Designing a minibinder against a MORN repeat protein

The starting design is a 64-residue minibinder that lays its first strand alongside a strand of its target, a MORN repeat-containing protein from Hexamitinae. Its second strand and a helix reach neighbouring strands and loops. Every complex here is a computed model, and every outcome a prediction rather than a measurement.

Target: MPPKQVQQLNGIFTYPNGDYYKGDYTQENEQQYRQGAGTYICFSEESLGLEEIPVDVRTMPIPQRYPNDIIKLTGQWNHDGFVEGEICFANGAKYSGKLDGVNYVSGGTYTFPDGKQYTGEFFNNMLHGIGTVKAGDMTFGPGVYKNNYGDGL

Starting binder: MKLFYFQHILPVKDEEGKFRYKKVRFEIDVSGMSEEEREELEEEVLKTHRKIVKKLKEEFKKLR

Folding the sequences together gives this model.
Amino acid sequence: MPPKQVQQLNGIFTYPNGDYYKGDYTQENEQQYRQGAGTYICFSEESLGLEEIPVDVRTMPIPQRYPNDIIKLTGQWNHDGFVEGEICFANGAKYSGKLDGVNYVSGGTYTFPDGKQYTGEFFNNMLHGIGTVKAGDMTFGPGVYKNNYGDGL
Amino acid sequence: MKLFYFQHILPVKDEEGKFRYKKVRFEIDVSGMSEEEREELEEEVLKTHRKIVKKLKEEFKKLR
Repeated sequence: MPPKQVQQLNGIFTYPNGDYYKGDYTQENEQQYRQGAGTYICFSEESLGLEEIPVDVRTMPIPQRYPNDIIKLTGQWNHDGFVEGEICFANGAKYSGKLDGVNYVSGGTYTFPDGKQYTGEFFNNMLHGIGTVKAGDMTFGPGVYKNNYGDGL
Repeated sequence: MKLFYFQHILPVKDEEGKFRYKKVRFEIDVSGMSEEEREELEEEVLKTHRKIVKKLKEEFKKLR
């Protein structure tokens, strides 16, 4: 039997902006948190019009720190925060790795819409520091990248 | 027993006409459901949610 005070359960949460989460969650003192493995889908059809919903809706447990162009987050959650996994963006780009808040953690992989992949260091969610780029048959680096510029990009 | 949890967060008007948010939680015992039946249930829940969101957008436009 699961403990009454902290439970790790599985279910579907839907939000007034049209987003939904399917996955593990925990319940602590009548409050539910995304926790464990799960997928968050942004209902990103422009018709949702989040700008037309009262400001207090934006304080619901949908983290405003996720960029508006995110369409899917798949991976691990800790107390409503996305901490590791894959972020899919509307333009076809992806990030795979750990996050500290909204920040990419160095060692992750950013995949461009054309399929090029950068693995390395990040600063302010830009490709910045030491990294490696794979582009088709070519591998560039390890090398120094600054603000999304460097060999192979 | 295998329970599947659903939670909707919905705007409602209180008796004074102010918008508030209400959590609506329910559980469905899915022990006897096939994977296909459970997926159909999930799709119907999400479909219903999308209809509610559409109506909410229309309602908020009337308030602006």

Binder residues Tyr5, Gln7 and Ile9 form backbone hydrogen bonds with target Ile12 and Thr14. Along the binder's helix, Glu42 pairs with target Lys22, Leu46 rests on target Tyr20, and Val53 meets target Leu48. Below, mutations are always in the binder and their contact partners in the target. Each trial builds on the current lead, the best design so far.

Trial 1 makes Phe19→Trp and Lys57→His. Phe19 has no steady partner, while Lys57 touches target Ser47 and Leu48. Is this variant expected to bind worse?

Prediction: No, about equally. Its placement is uncertain, so contacts offer no explanation.

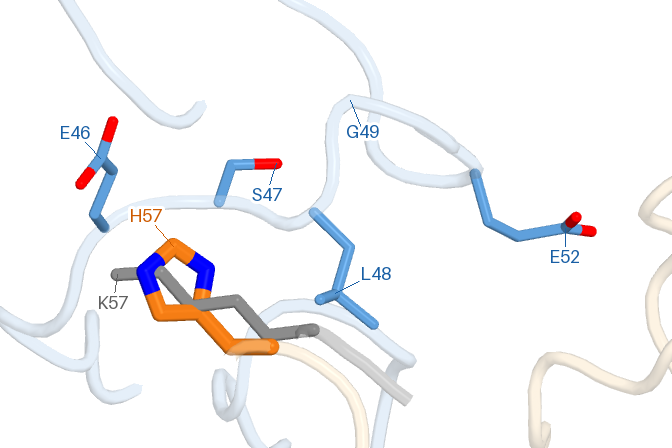
Lys57→His near target Ser47 and Leu48, with the old side chain gray, the new orange and target residues blue. The close-ups each come from a single predicted structure, whose polar contacts are dashed; the text goes by what most predictions agree on, which may be fewer bonds.

Trial 2 makes Lys23→Tyr and His49→Gln. Lys23 grazes target Gln32, and His49 hydrogen-bonds to Thr14 and the Tyr15 backbone. Is modelled binding tighter or looser?

Prediction: Neither. Tyr23 reaches target Pro61, and Gln49 bonds to the backbone of Tyr15, Gly18 and Asp19, perhaps an even exchange of polar contacts.

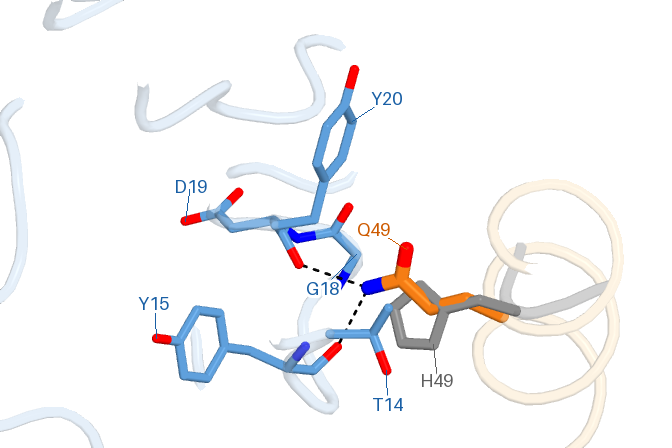
His49→Gln near target Thr14, Tyr15, Gly18 and Asp19.

Trial 3 makes Tyr21→Glu and Arg25→Gln. Tyr21 lies against target Pro16, Val57 and Met60, while Arg25 skims Glu30 and Gln32. Is the change neutral?

Prediction: Yes, neutral. Glu21 gives up the ring's packing, but binder Phe19 finds target Pro54, which may compensate.

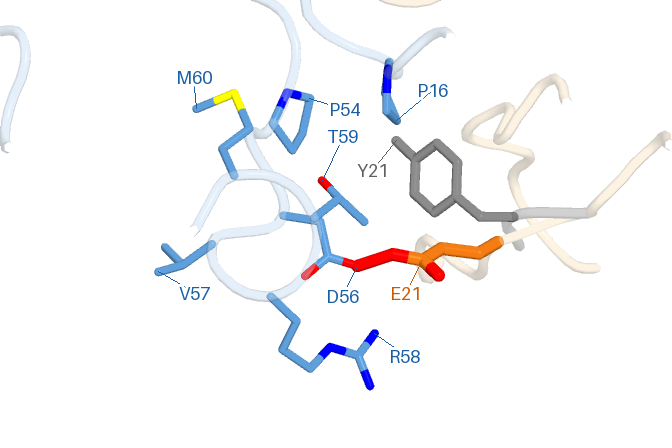
Tyr21→Glu near target Pro16, Val57 and Met60.

Trial 4 makes Gln7→Val, against target Phe13, and Lys57→Leu, beside Ser47 and Leu48. Would you expect an improvement?

Prediction: Yes, a large one, and this becomes the current lead. The binder shifts, with Val7 keeping the strand pairing and Leu57 meeting target Gly49 and Leu50. Valine favors strands and leucine suits a nonpolar neighbour, so either may contribute.

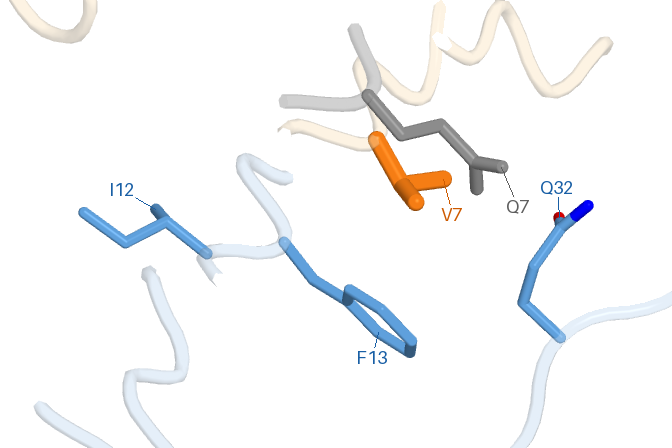
Gln7→Val near target Ile12 and Phe13.

Trial 5 makes Arg20→Val and Arg50→Val. Arg20 touches target Thr59, while Arg50 bonds to the Gly18 backbone and lies along Phe43 and Leu48. Is the computed effect on affinity positive, negative or null?

Prediction: Strongly negative, most likely. No reliable placement emerges, but valine cannot supply Arg50's reach or hydrogen bond, a plausible cost.

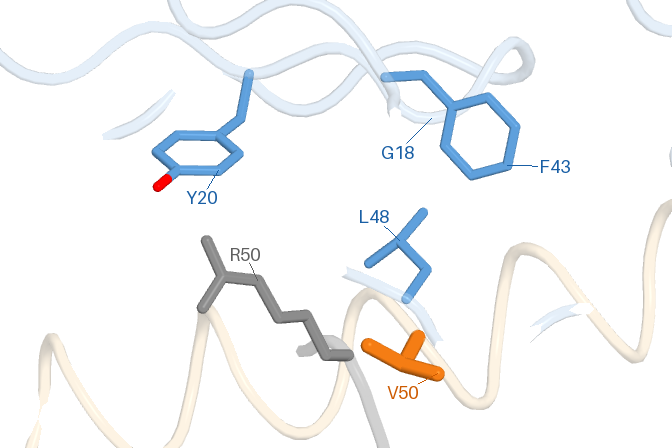
Arg50→Val near target Gly18, Phe43 and Leu48.

Trial 6 makes Phe4→Leu and Phe19→Val. Phe4 covers target Gly11 and Ile12, and Phe19 now touches Ile53 and Pro54. Should we expect weaker binding?

Prediction: No, stronger, and both mutations are kept. Leu4 has no steady partner and Val19 retains only target Ile53, so the contacts leave the gain unexplained.

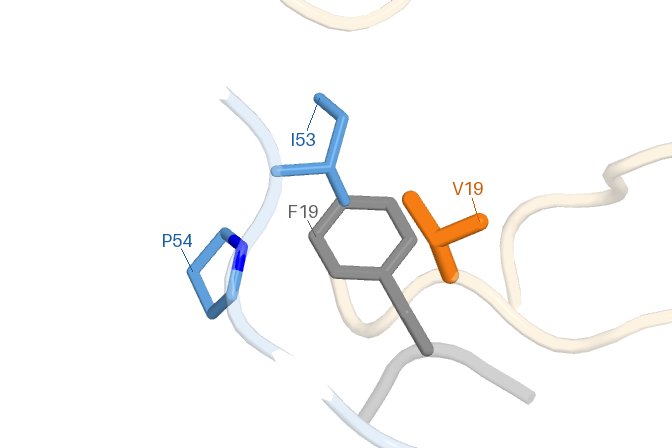
Phe19→Val near target Ile53 and Pro54.

Trial 7 makes Arg20→Glu and Glu42→Tyr. Arg20 sits near the like-charged target Arg58, and Glu42 forms a salt bridge with Lys22. Is predicted binding tighter or looser?

Prediction: Looser. Glu20 finds no lasting partner, and Tyr42 touches only target Ile12. Losing the salt bridge is a likely cause.

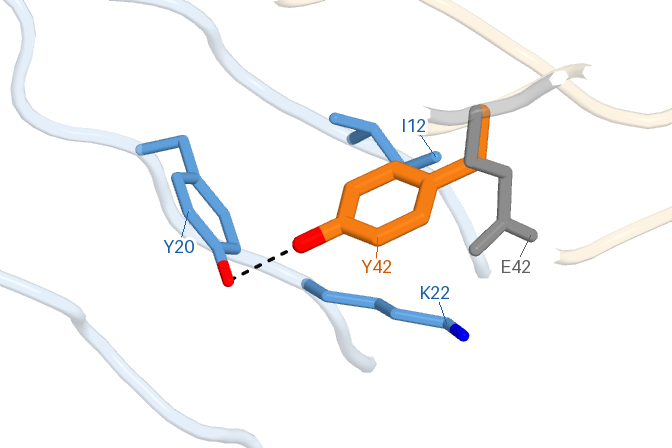
Glu42→Tyr near target Ile12 and Lys22.

Trial 8 makes His8→Phe and Glu16→Asp. His8 hydrogen-bonds to target Thr14, and Glu16 brushes Arg58. Is this a neutral change?

Prediction: Yes. Asp16 makes no steady contact, and Phe8 still leans on target Thr14, suggesting that this side-chain hydrogen bond is dispensable.

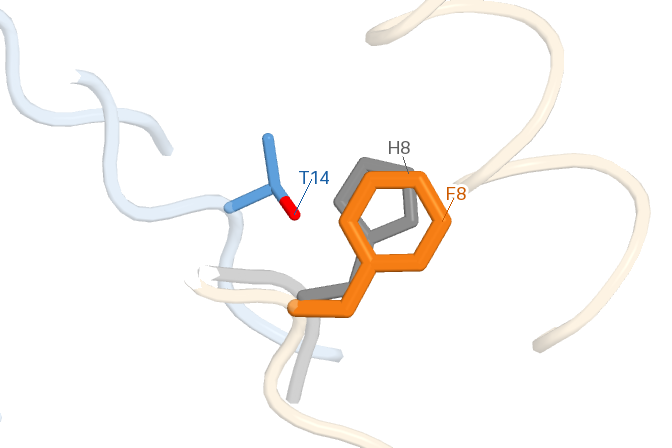
His8→Phe near target Thr14.

Trial 9 pairs Arg20→Glu, beside target Thr59, with Lys61→Tyr. Lys61 forms a salt bridge with target Glu52 and touches Ile53. Would you call this an improvement?

Prediction: No, roughly equal. The binder shifts and Glu20 sits free, while Tyr61 and binder Leu63 meet target Ile53, possibly offsetting the lost bridge. Tolerance of Glu20 here points toward Tyr42 as the trouble in trial 7.

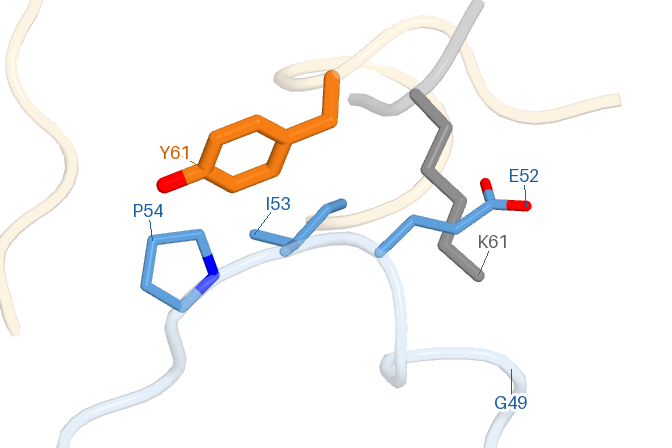
Lys61→Tyr near target Glu52 and Ile53.

Trial 10 makes Lys18→His and Leu46→Glu. Lys18 grazes target Asp56, and Leu46 rests on Thr14 and Tyr20. How would you rate the expected effect on affinity?

Prediction: Strongly negative, most likely. His18 has no steady partner, and Glu46 keeps only target Tyr20 as the binder shifts. Placing a charge in this largely nonpolar patch is probably costly.

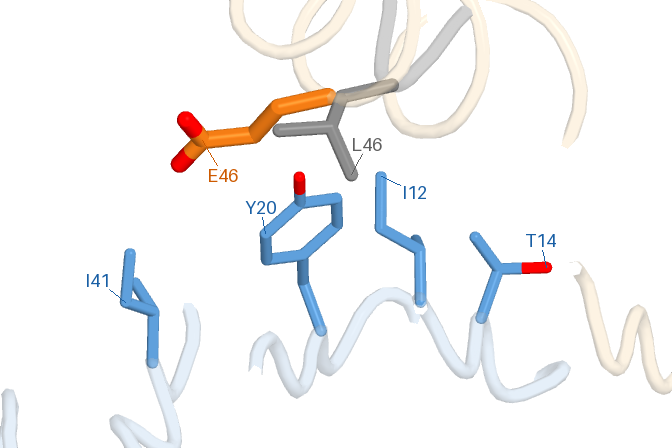
Leu46→Glu near target Ile12, Thr14 and Tyr20.

Trial 11 makes Phe6→Ser, over target Ile12, and Lys61→Ser, beside Glu52 and Ile53. Will modelled binding be worse?

Prediction: Yes, far worse. Ser6 hardly reaches target Ile12, and Ser61 loses its partners. Uncovering Ile12 probably hurts, though both shortened side chains could matter.

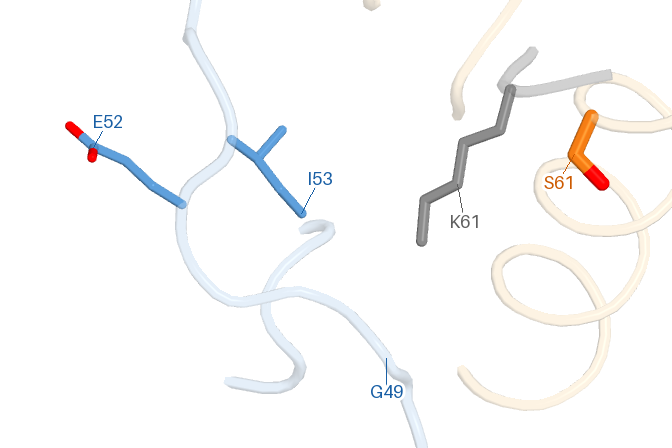
Lys61→Ser near target Glu52 and Ile53.

Trial 12 makes His8→Asn, at target Thr14, and Leu57→Lys, against Gly49 and Leu50. Do you expect a tighter or a looser binder?

Prediction: Looser. Asn8 keeps its hydrogen bond, while Lys57 bonds to the target's Leu48 backbone but leaves Leu50. Since position 8 tolerated phenylalanine, the lost leucine packing seems the likelier cause.

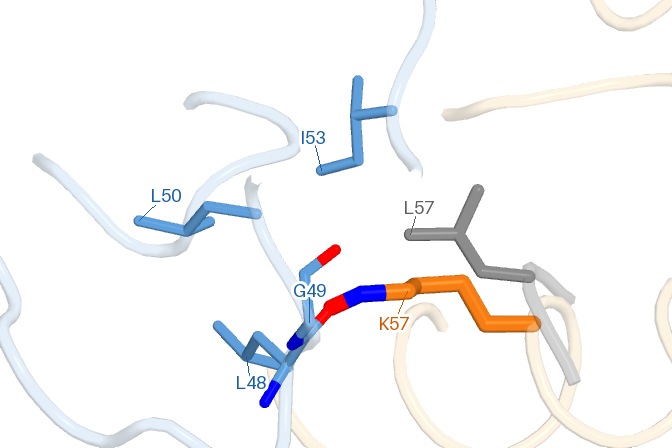
Leu57→Lys near target Leu48, Gly49 and Leu50.

Trial 13 makes Glu16→Lys and Val53→Phe. Glu16 skims target Arg58, and Val53 nestles against Pro16 and Leu48. Is the pair neutral?

Prediction: No, very detrimental. Phe53 adds target Leu50, but the binder shifts and its Tyr21 loses Leu50 and Met60, suggesting crowding. Lys16 has no steady contact, though its reversed charge may also count.

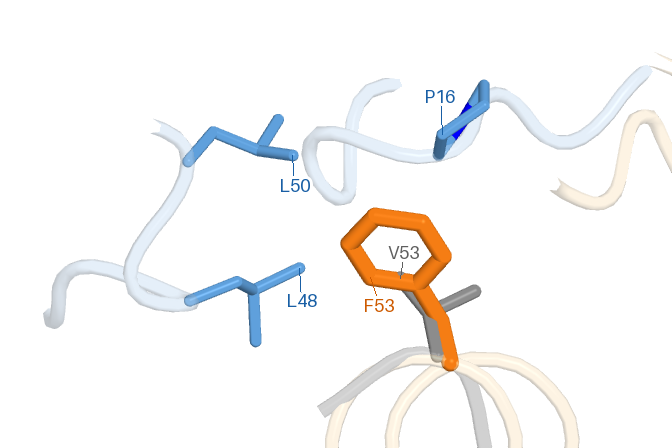
Val53→Phe near target Pro16, Leu48 and Leu50.

Trial 14 makes His8→Ser, at target Thr14, and Lys54→Met, where lysine forms a salt bridge with target Glu46. Does this improve on the current lead?

Prediction: No, it is roughly equal. Ser8 preserves the hydrogen bond, and Met54 meets target Leu50, perhaps trading a charge pair for comparable packing.

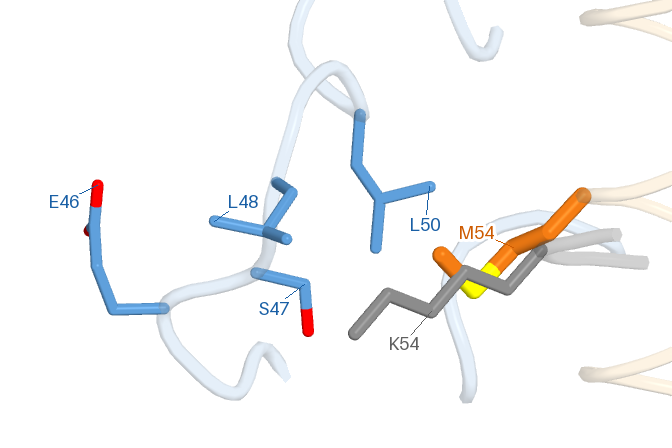
Lys54→Met near target Glu46 and Leu50.

Trial 15 makes Glu16→Lys, near target Arg58, and Glu42→Lys, at the bridge to Lys22. Is that positive, negative or null for predicted affinity?

Prediction: Very negative, most likely. Lys16 stays unpartnered, and Lys42 retains only target Ile12. Repulsion from Lys22 is plausible, although Lys16 has now appeared in two large setbacks and may share the blame.

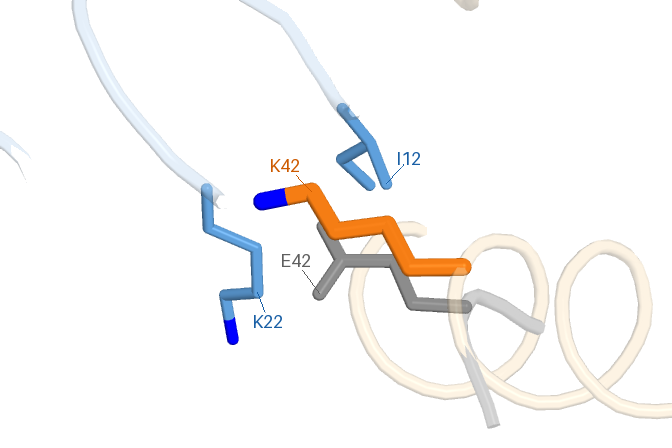
Glu42→Lys near target Ile12 and Lys22.

Trial 16 makes Phe6→Glu and Ile9→Leu. Phe6 covers target Ile12, while Ile9 fits against Tyr15, Pro16 and Met60. Is binding expected to suffer?

Prediction: Yes, greatly. The variant cannot be placed with confidence. Another polar replacement for Phe6 echoes trial 11, but leucine's different branching could also disturb the strand.

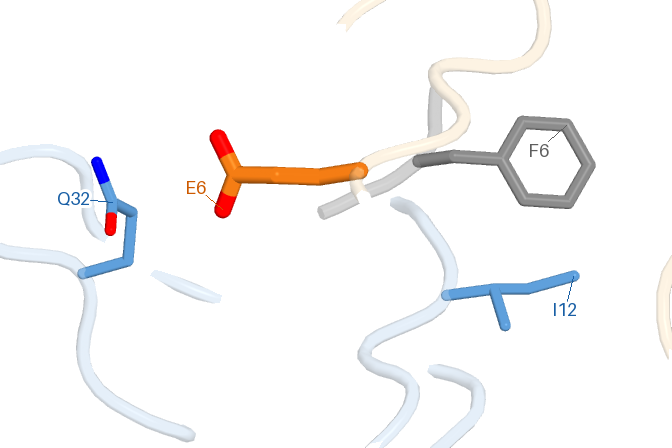
Phe6→Glu near target Ile12 and Gln32, with the variant overlaid on the current lead's pose.

Trial 17 makes Arg50→Lys and Val53→Gln. Arg50 spans target Gly18, Phe43 and Leu48, and Val53 touches Pro16 and Leu48. Is computed binding tighter or looser?

Prediction: Much looser. Lys50 merely brushes target Phe43, and Gln53 keeps only Pro16. Both let go of Leu48 and the bond to Gly18 disappears, which together may explain the drop.

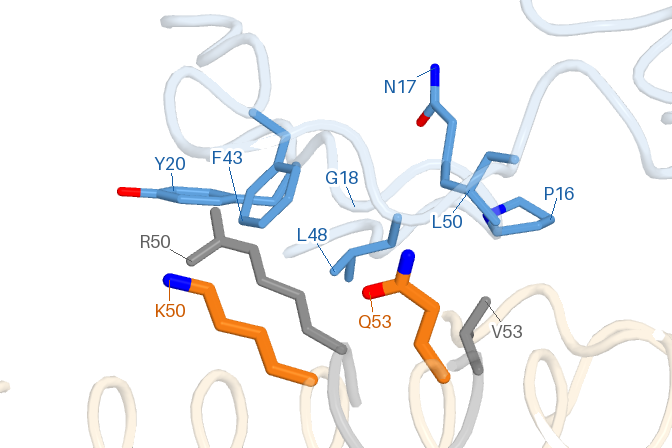
Val53→Gln and Arg50→Lys near target Pro16, Gly18, Phe43 and Leu48.

Trial 18 makes Val19→Ile, at target Ile53, and Leu46→Phe, on Thr14 and Tyr20. Is this change neutral?

Prediction: Yes, neutral. Phe46 adds target Ile12, but Ile19 loses its contact, and binder His49 and Arg50 each lose a hydrogen bond. The gains and losses may cancel.

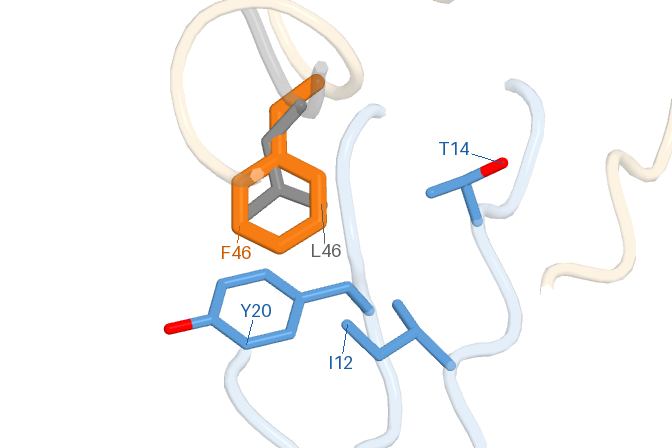
Leu46→Phe near target Ile12, Thr14 and Tyr20.

Trial 19 makes Tyr5→Arg and Leu46→Ile. Tyr5 pairs through its backbone with target Ile12, and Leu46 touches Thr14 and Tyr20. Would you predict an improvement?

Prediction: Yes, and both mutations are kept. Arg5 maintains the pairing and lies against target Leu9, while Ile46 contacts Ile12 and Tyr20. Either may improve the packing enough to outweigh binder His49's lost bond to target Thr14.

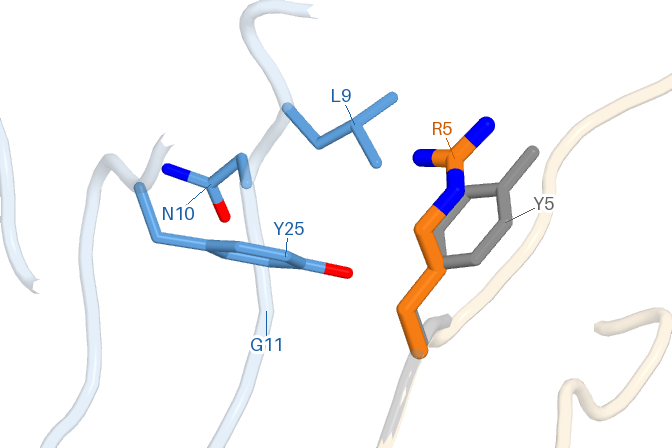
Tyr5→Arg near target Leu9 and Tyr25.

This last variant is the best overall, predicted to bind far better than the start. It carries Phe4→Leu, Tyr5→Arg, Gln7→Val, Phe19→Val, Leu46→Ile and Lys57→Leu.

Final binder: MKLLRFVHILPVKDEEGKVRYKKVRFEIDVSGMSEEEREELEEEVIKTHRKIVKKLLEEFKKLR

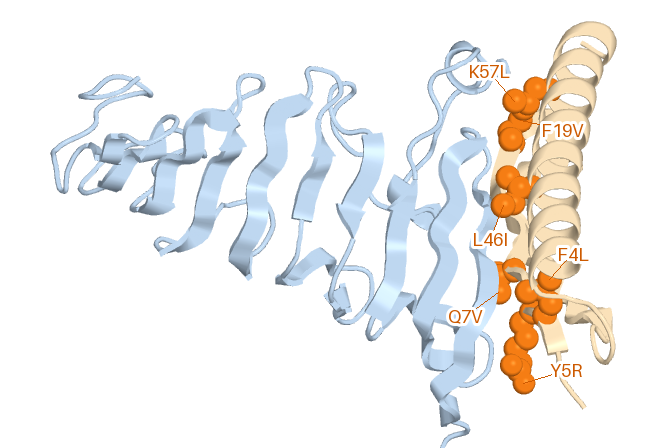
The final complex, with the target pale blue, the binder pale orange and the changed side chains as orange spheres.

What does this target want from a binder? The predictions favor a strand whose positions 5, 7 and 9 pair with the backbone of target Ile12 and Thr14, with nonpolar side chains at 6, 7 and 9. On the helix, they favor glutamate at 42 facing target Lys22, a hydrophobic residue at 46 on Tyr20, arginine at 50 reaching Gly18, a compact valine at 53 against Pro16 and Leu48, and leucine at 57 beside Leu50. Binder position 8 appears more forgiving.

The predictions disfavor polar replacements at binder position 6, a positive charge at 42, a negative one at 46, a shorter side chain at 50, and bulk or polarity at 53. Because the mutations come in pairs, each of these preferences remains an inference.